# A minibinder against the TilS substrate binding domain

The target is the substrate binding domain of TilS from Mycobacterium.

Target sequence: MREDTDLIDTIAARALTAAAAGSGLDTAALTALPGPVRRRVIRRWLLAGGATGLTDKQIRGVDALVTDWHGQGGVAVGSASRGQRLFAGRRDCVLSLRLEPVGKPI

The starting design, a 67-residue minibinder: GENKMSKKQKKKLKKLAKKLYKKYKKKFPKSIRDRTLSIFENAIDNAEDILDVLLFFYFYLGKYLGL

Here is the predicted structure of the unmutated complex.
Amino acid sequence: MREDTDLIDTIAARALTAAAAGSGLDTAALTALPGPVRRRVIRRWLLAGGATGLTDKQIRGVDALVTDWHGQGGVAVGSASRGQRLFAGRRDCVLSLRLEPVGKPI
Amino acid sequence: GENKMSKKQKKKLKKLAKKLYKKYKKKFPKSIRDRTLSIFENAIDNAEDILDVLLFFYFYLGKYLGL
Repeated sequence: MREDTDLIDTIAARALTAAAAGSGLDTAALTALPGPVRRRVIRRWLLAGGATGLTDKQIRGVDALVTDWHGQGGVAVGSASRGQRLFAGRRDCVLSLRLEPVGKPI
Repeated sequence: GENKMSKKQKKKLKKLAKKLYKKYKKKFPKSIRDRTLSIFENAIDNAEDILDVLLFFYFYLGKYLGL
């Protein structure tokens, strides 16, 4: 285990607490973080929300909602909840996470 | 462990945060300026200890004010 990784994890845990806006995250607070810290915060937030099978692509997709926002759609991620998936999106200045049923919308 | 903040300490920190906000208000980007004080207050409210507050201000002021 590397000291750099332990330090980043410690900083990210504290940064997550500070950036919390209800169950979501304030994007201005996240923008202030160095990229490695910010992506670790996003990962911790997703895992705390019940995400499973997170990939680097998904984490970077959520990070782009913070750093490269153009009004684009959010990111679907796996969920520990049977028959459901998590959807990480952005509304105004807050990242949000919500459960959705798996399958085609009607 | 011994850094846990009381409600009284958080109130003092919010008063200081308001003074800092008033002093530097125009230096914050317009996109976040009007809500920066609420962001300060939220970070202080969420904090479990003083280190949470110090790290928040280190990153936030560093990013937006160059301090």

The site is an alanine-rich surface. One target helix contributes Ile11, Arg14, Thr17 and Ala18, and another Ala28, Ala29 and Ala32, while loops supply Ala20, Asp26, Leu33, Pro34 and Cys93. The binder meets it mainly through its second and third helices. All structures and binding outcomes here are computational predictions, not measured results.

Each mutant is made from the best design so far, and every mutated position belongs to the binder.

## The nonpolar center and its charged flanks

Our model suggests that Ala43Val/Phe56Pro severely hinders recognition of the target. Ala43 in helix 2 and Phe56 in helix 3 both originally rest on the target's Ala18, but the mutant has no reliable placement. Valine could crowd this spot and proline could disrupt helix 3; their effects cannot be separated.

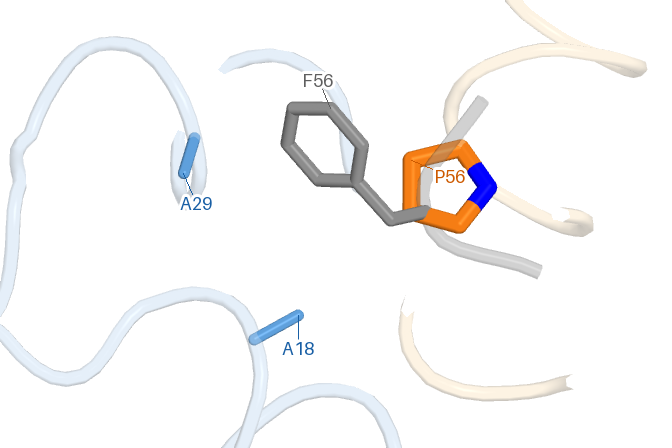
Phe56Pro, overlaid on the earlier pose near Ala18 and Ala29, with the old side chain gray, the new one orange and target residues blue. Dashes in these pictures mark polar contacts in a single prediction; a bond that most other predictions lack is treated as absent in the text.

Computationally, the binder carrying Phe59Tyr binds very unfavorably compared with the best design so far, and its position becomes uncertain. Phe59, in helix 3, packs against the target's Ile11, Ala32, Leu33 and Pro34. Tyrosine adds only a hydroxyl, so this nonpolar patch probably lacks room or a partner for a polar group.

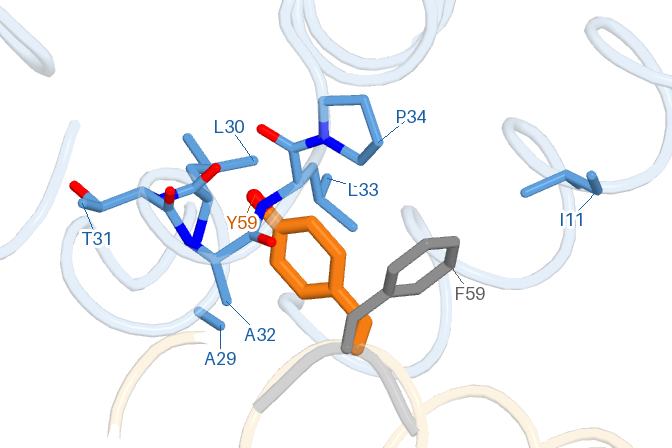
Phe59Tyr, overlaid on the earlier pose beside target residues including Ile11, Ala32, Leu33 and Pro34.

With Arg35Glu/Ala47Tyr in place, the binder is predicted to fall far short of the best design so far, with no dependable docking. Arg35, in helix 2, forms a salt bridge with the target's Asp26 and lies against its Cys93, whereas loop residue Ala47 only grazes the target's Thr17. Glutamate would put like charges together, though the bulky tyrosine may also contribute.

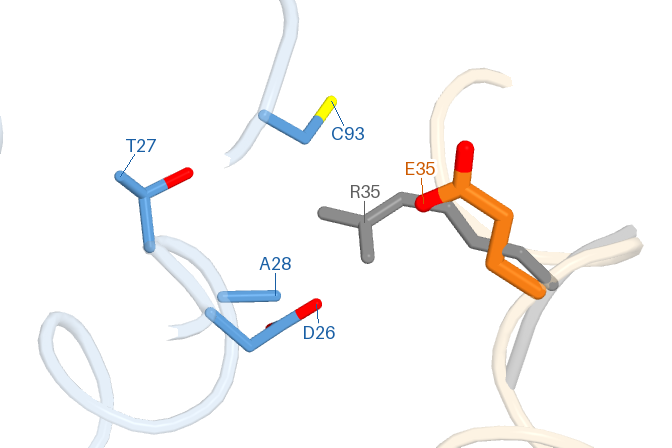
Arg35Glu, overlaid on the earlier pose near the target's Asp26 and Cys93.

Next to the best design so far, the Asp52Glu/Phe59Gln mutant is expected to bind much worse, and the model cannot place it firmly. Asp52, in helix 3, packs and pairs its charge with the target's Arg14. Glutamate keeps the charge but lengthens the reach, while glutamine offers an amide to the nonpolar patch under Phe59. Either could be responsible.

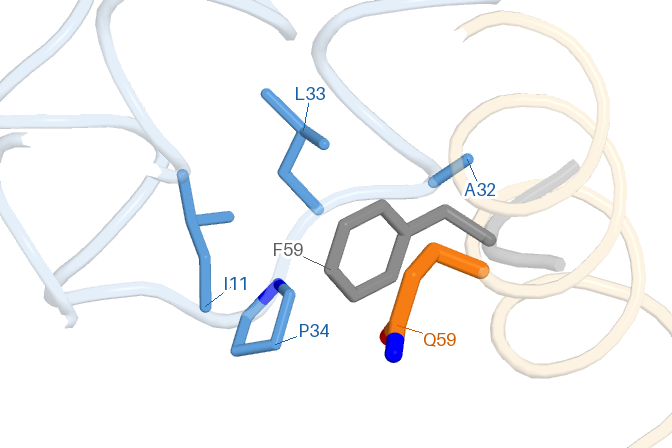
Phe59Gln, overlaid on the earlier pose beside the target's Ile11, Ala32, Leu33 and Pro34.

## Along the third helix and the neighboring loop

For predicted binding, Leu51Ala is strongly detrimental. Leu51, early in helix 3, lies against the target's Arg14, which alanine scarcely reaches. Side-chain bulk may matter here, either beside the arginine or within the binder itself.

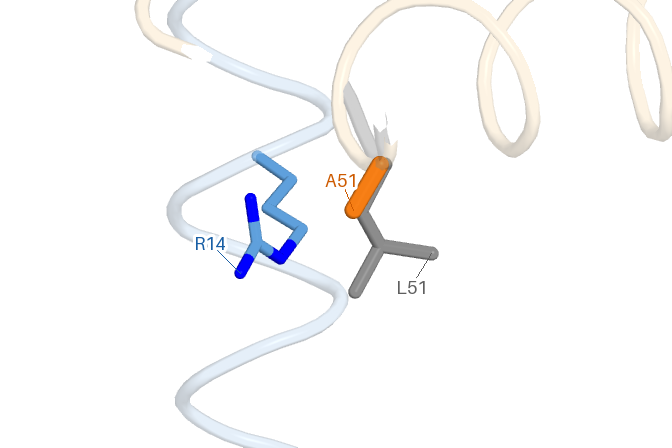
Leu51Ala beside the target's Arg14.

In the model, Tyr60Phe likely disfavors complex formation to a large degree, leaving the binding arrangement unresolved. Tyr60, in helix 3, covers the target's Ala28 and Ala29. Phenylalanine keeps the ring, and the missing hydroxyl has no evident hydrogen bond to the target, so the contacts do not explain the loss.

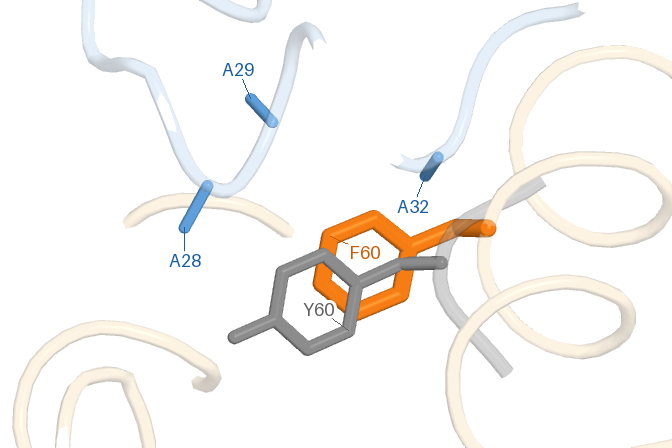
Tyr60Phe near the target's Ala28, Ala29 and Ala32.

The model suggests that Tyr64Phe greatly impairs recognition, again without a trustworthy complex. One turn further along, Tyr64 both packs against the target's Ala28 and hydrogen bonds to its backbone. Removing the hydroxyl presumably removes that bond. Even an alanine-rich surface offers polar partners through its main chain.

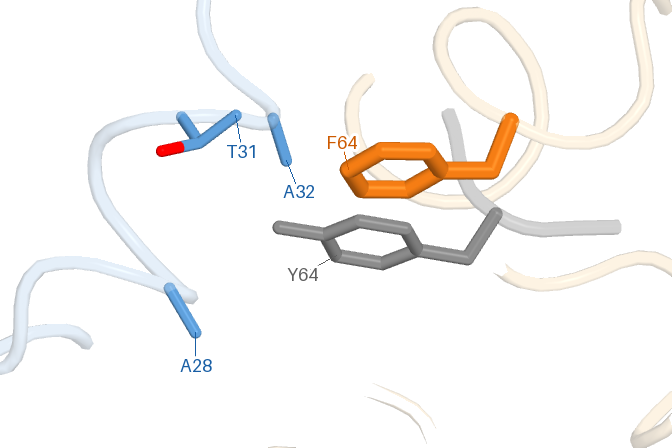
Tyr64Phe near the target's Ala28, Thr31 and Ala32.

In the computed comparison, Phe56Tyr/Phe59Asn binds far less favorably than the best design so far and finds no settled position. Tyrosine adds a hydroxyl to the ring over the target's Ala18, and asparagine is short and polar for the patch around its Leu33. Both plausibly suit the nonpolar surface poorly, though neither is isolated.

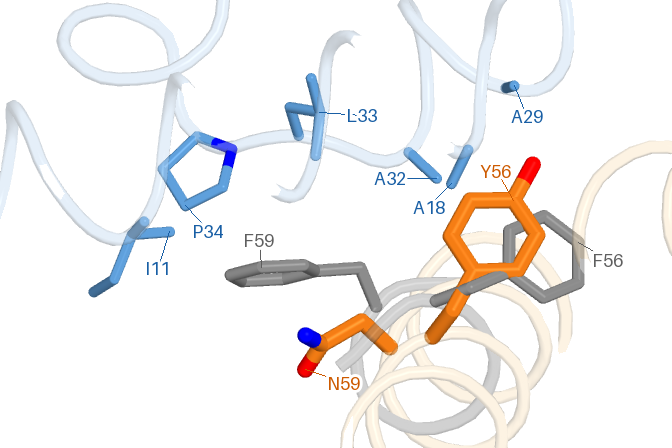
Phe56Tyr/Phe59Asn, overlaid on the earlier pose near target residues including Ile11, Ala18 and Leu33.

With Ile32Ala/Asp34Gln, the binder is expected to underperform the best design so far by a wide margin, and its placement is doubtful. Loop residue Ile32 leans on the target's Ala28, while Asp34, in helix 2, has no lasting target contact. Shortening the isoleucine may sacrifice packing, but losing the aspartate could also unsettle the helix.

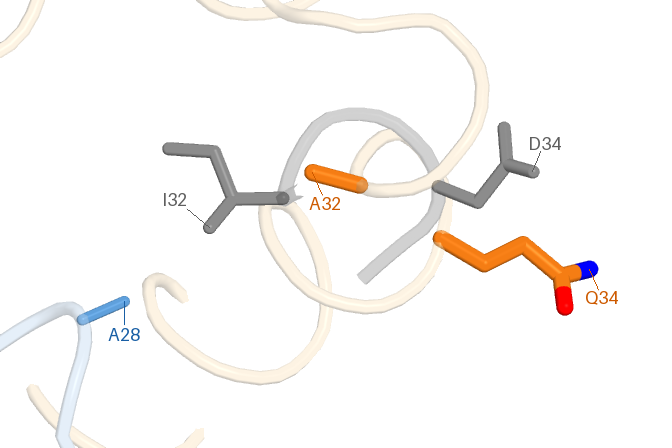
Ile32Ala/Asp34Gln, overlaid on the earlier pose near the target's Ala28.

Compared with the best design so far, the Leu51Tyr mutant is predicted to bind better, and it is carried forward. Unlike leucine, tyrosine makes only glancing contact with the target's Arg14, much as alanine does. The contacts therefore do not explain the gain; a large side chain may instead support the binder's own structure.

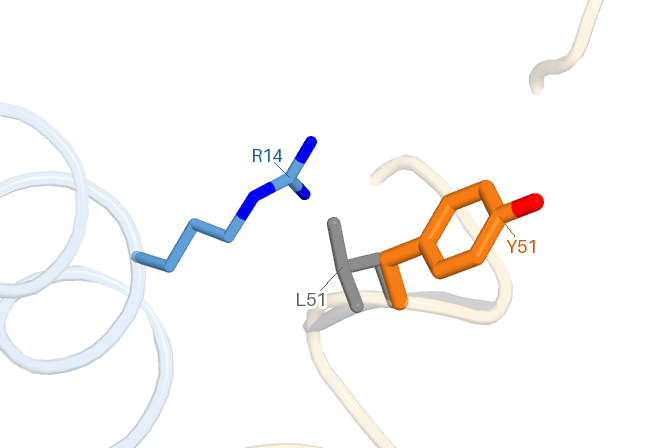
Leu51Tyr beside the target's Arg14.

## The surface around the target's Asp26 and Ala32

For modelled binding, Tyr60Phe is highly detrimental on the Tyr51 background too. The new ring still meets the target's Ala29 but loses its Ala28, and the binder's Phe59 loses contact with the target's Ala32. The hydroxyl may thus help seat this stretch of helix 3.

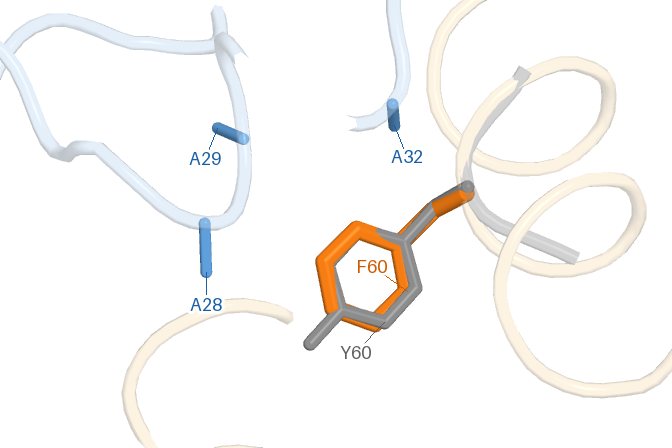
Tyr60Phe beside the target's Ala28, Ala29 and Ala32.

Arg35His is predicted to disfavor complex formation sharply, and no convincing arrangement emerges. Histidine is shorter than arginine and mostly uncharged, so it probably cannot maintain the salt bridge to the target's Asp26 or the packing against its Cys93.

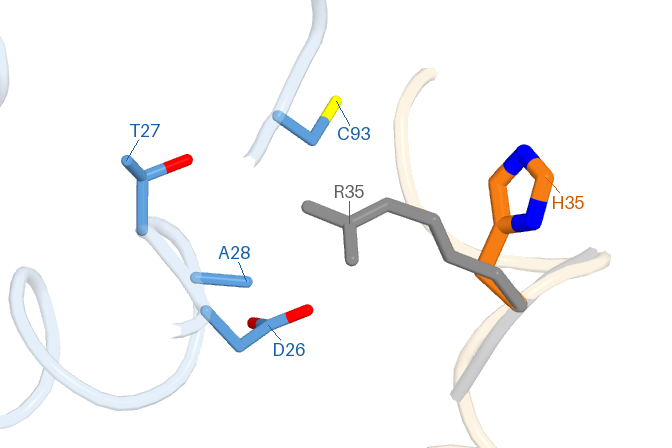
Arg35His, overlaid on the earlier pose near the target's Asp26 and Cys93.

Our model indicates that Lys63Ser seriously hampers recognition, leaving the binder's position in doubt. Lys63, in helix 3, lies against the target's Ala32 without forming a salt bridge. Its long hydrocarbon stem is plausibly the useful part, and serine has none.

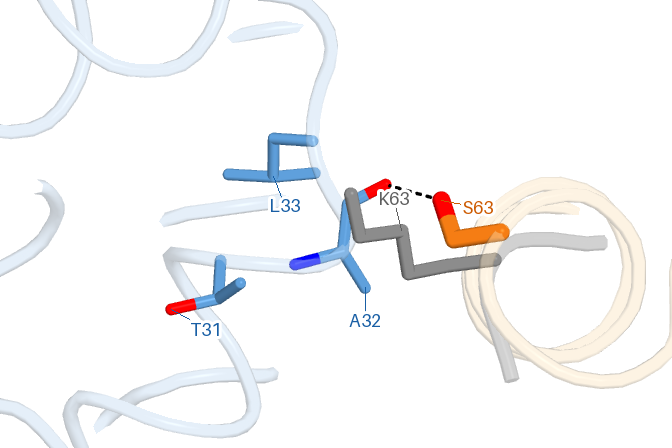
Lys63Ser near the target's Thr31, Ala32 and Leu33.

Computationally, Arg35Asn/Phe56Val compares very unfavorably with the best design so far and cannot be reliably docked. Asparagine has no charge for the target's Asp26, and valine has less reach than phenylalanine toward its Ala18. The first change fits the histidine result, but both may contribute.

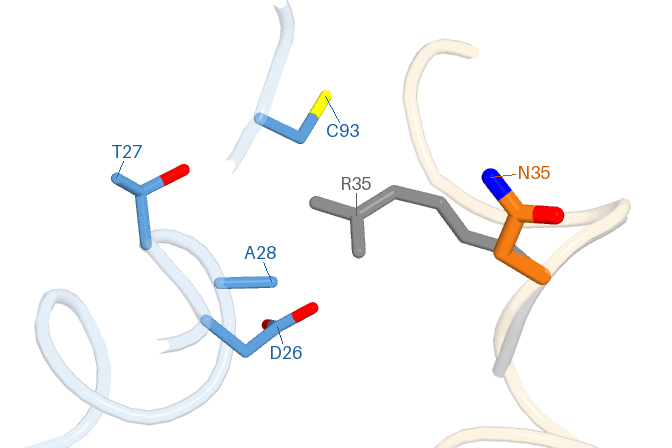
Arg35Asn, overlaid on the earlier pose near the target's Asp26 and Cys93.

With Asn42Arg/Lys63Arg in place, the binder is predicted to outperform the best design so far, and both mutations join Tyr51. In helix 2, Arg42 retains the asparagine's hydrogen bond to the backbone of the target's Ala20, adding packing on its Ala21 and a second salt bridge to its Asp26. Arg63 keeps contact with the target's Ala32 and extends to its Thr31. Both gain contacts, so neither can be credited alone.

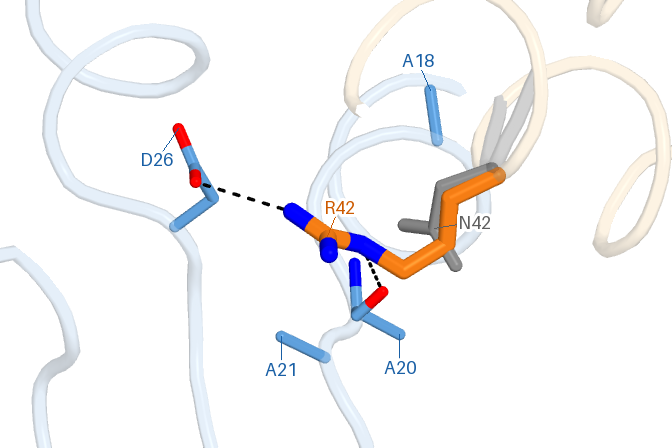
Asn42Arg beside the target's Ala18, Ala20, Ala21 and Asp26.

## Around the target's Thr17 and Ala18

Next to the best design so far, the Phe56Met mutant is expected to bind much worse, with no secure placement. Methionine is nonpolar but flexible, which suggests that the spot over the target's Ala18 needs the flat, rigid shape of phenylalanine as well as hydrophobicity.

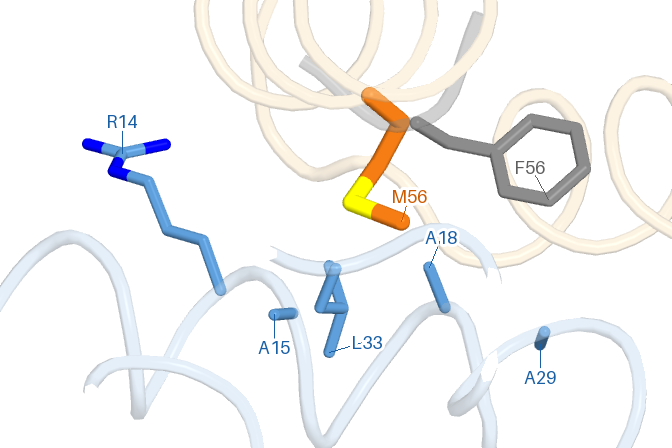
Phe56Met among the target's Arg14, Ala15, Ala18, Ala29 and Leu33.

For predicted binding, Asn46Leu/Ala47Ile is very damaging, and the complex is poorly defined. Asn46, in helix 2, packs against the target's Thr17 and hydrogen bonds to the backbone there and at Ala20. Leucine's side chain cannot make such bonds, although added bulk at the binder's position 47 may share responsibility.

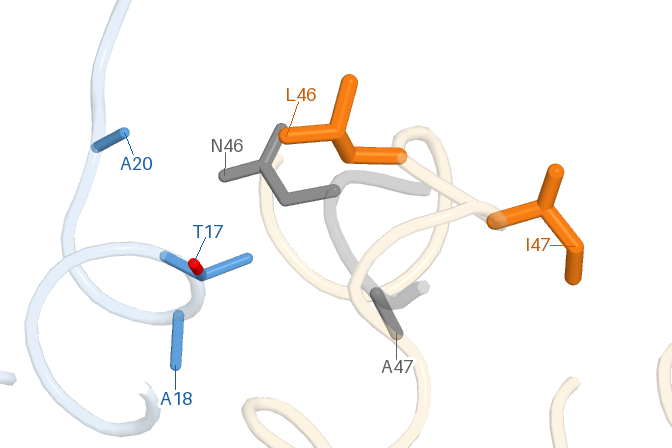
Asn46Leu/Ala47Ile, overlaid on the earlier pose near the target's Thr17, Ala18 and Ala20.

## The interface as a whole

The best design overall carries Asn42Arg/Leu51Tyr/Lys63Arg. It is predicted to bind far better than the starting design, with a confidently modelled interface.

Final sequence: GENKMSKKQKKKLKKLAKKLYKKYKKKFPKSIRDRTLSIFERAIDNAEDIYDVLLFFYFYLGRYLGL

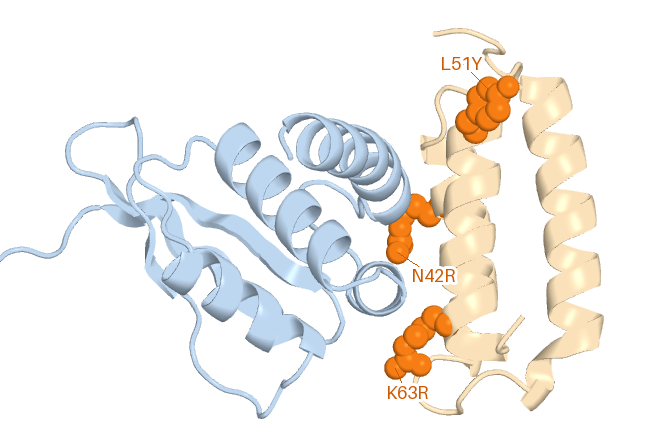
The final complex, with the target pale blue, the binder pale orange and side chains that differ from the start as orange spheres.

The predictions favor a nonpolar center with polar anchors around it. Binder Phe56 covers the target's Ala18, and Phe59 its Ile11, Ala32, Leu33 and Pro34. Tyrosines at binder positions 60 and 64 meet the target around Ala28, and both are predicted to do better with their hydroxyls. Position 63 suits a long side chain, and position 51 favors tyrosine despite little direct contact.

At the edges, the favored design presents Arg35 and Arg42 to the target's Asp26, Asp49 and Asp52 to its Arg14, and Asn46 to its backbone. Support for Arg42, Asn46 and Asp52 comes only from paired mutations, and Asp49 is untested.

The predictions argue against polar groups at binder position 59, replacing the ring at 56, losing the positive charge at 35, removing the hydroxyl at 60 or 64, and small side chains at 51 or 63.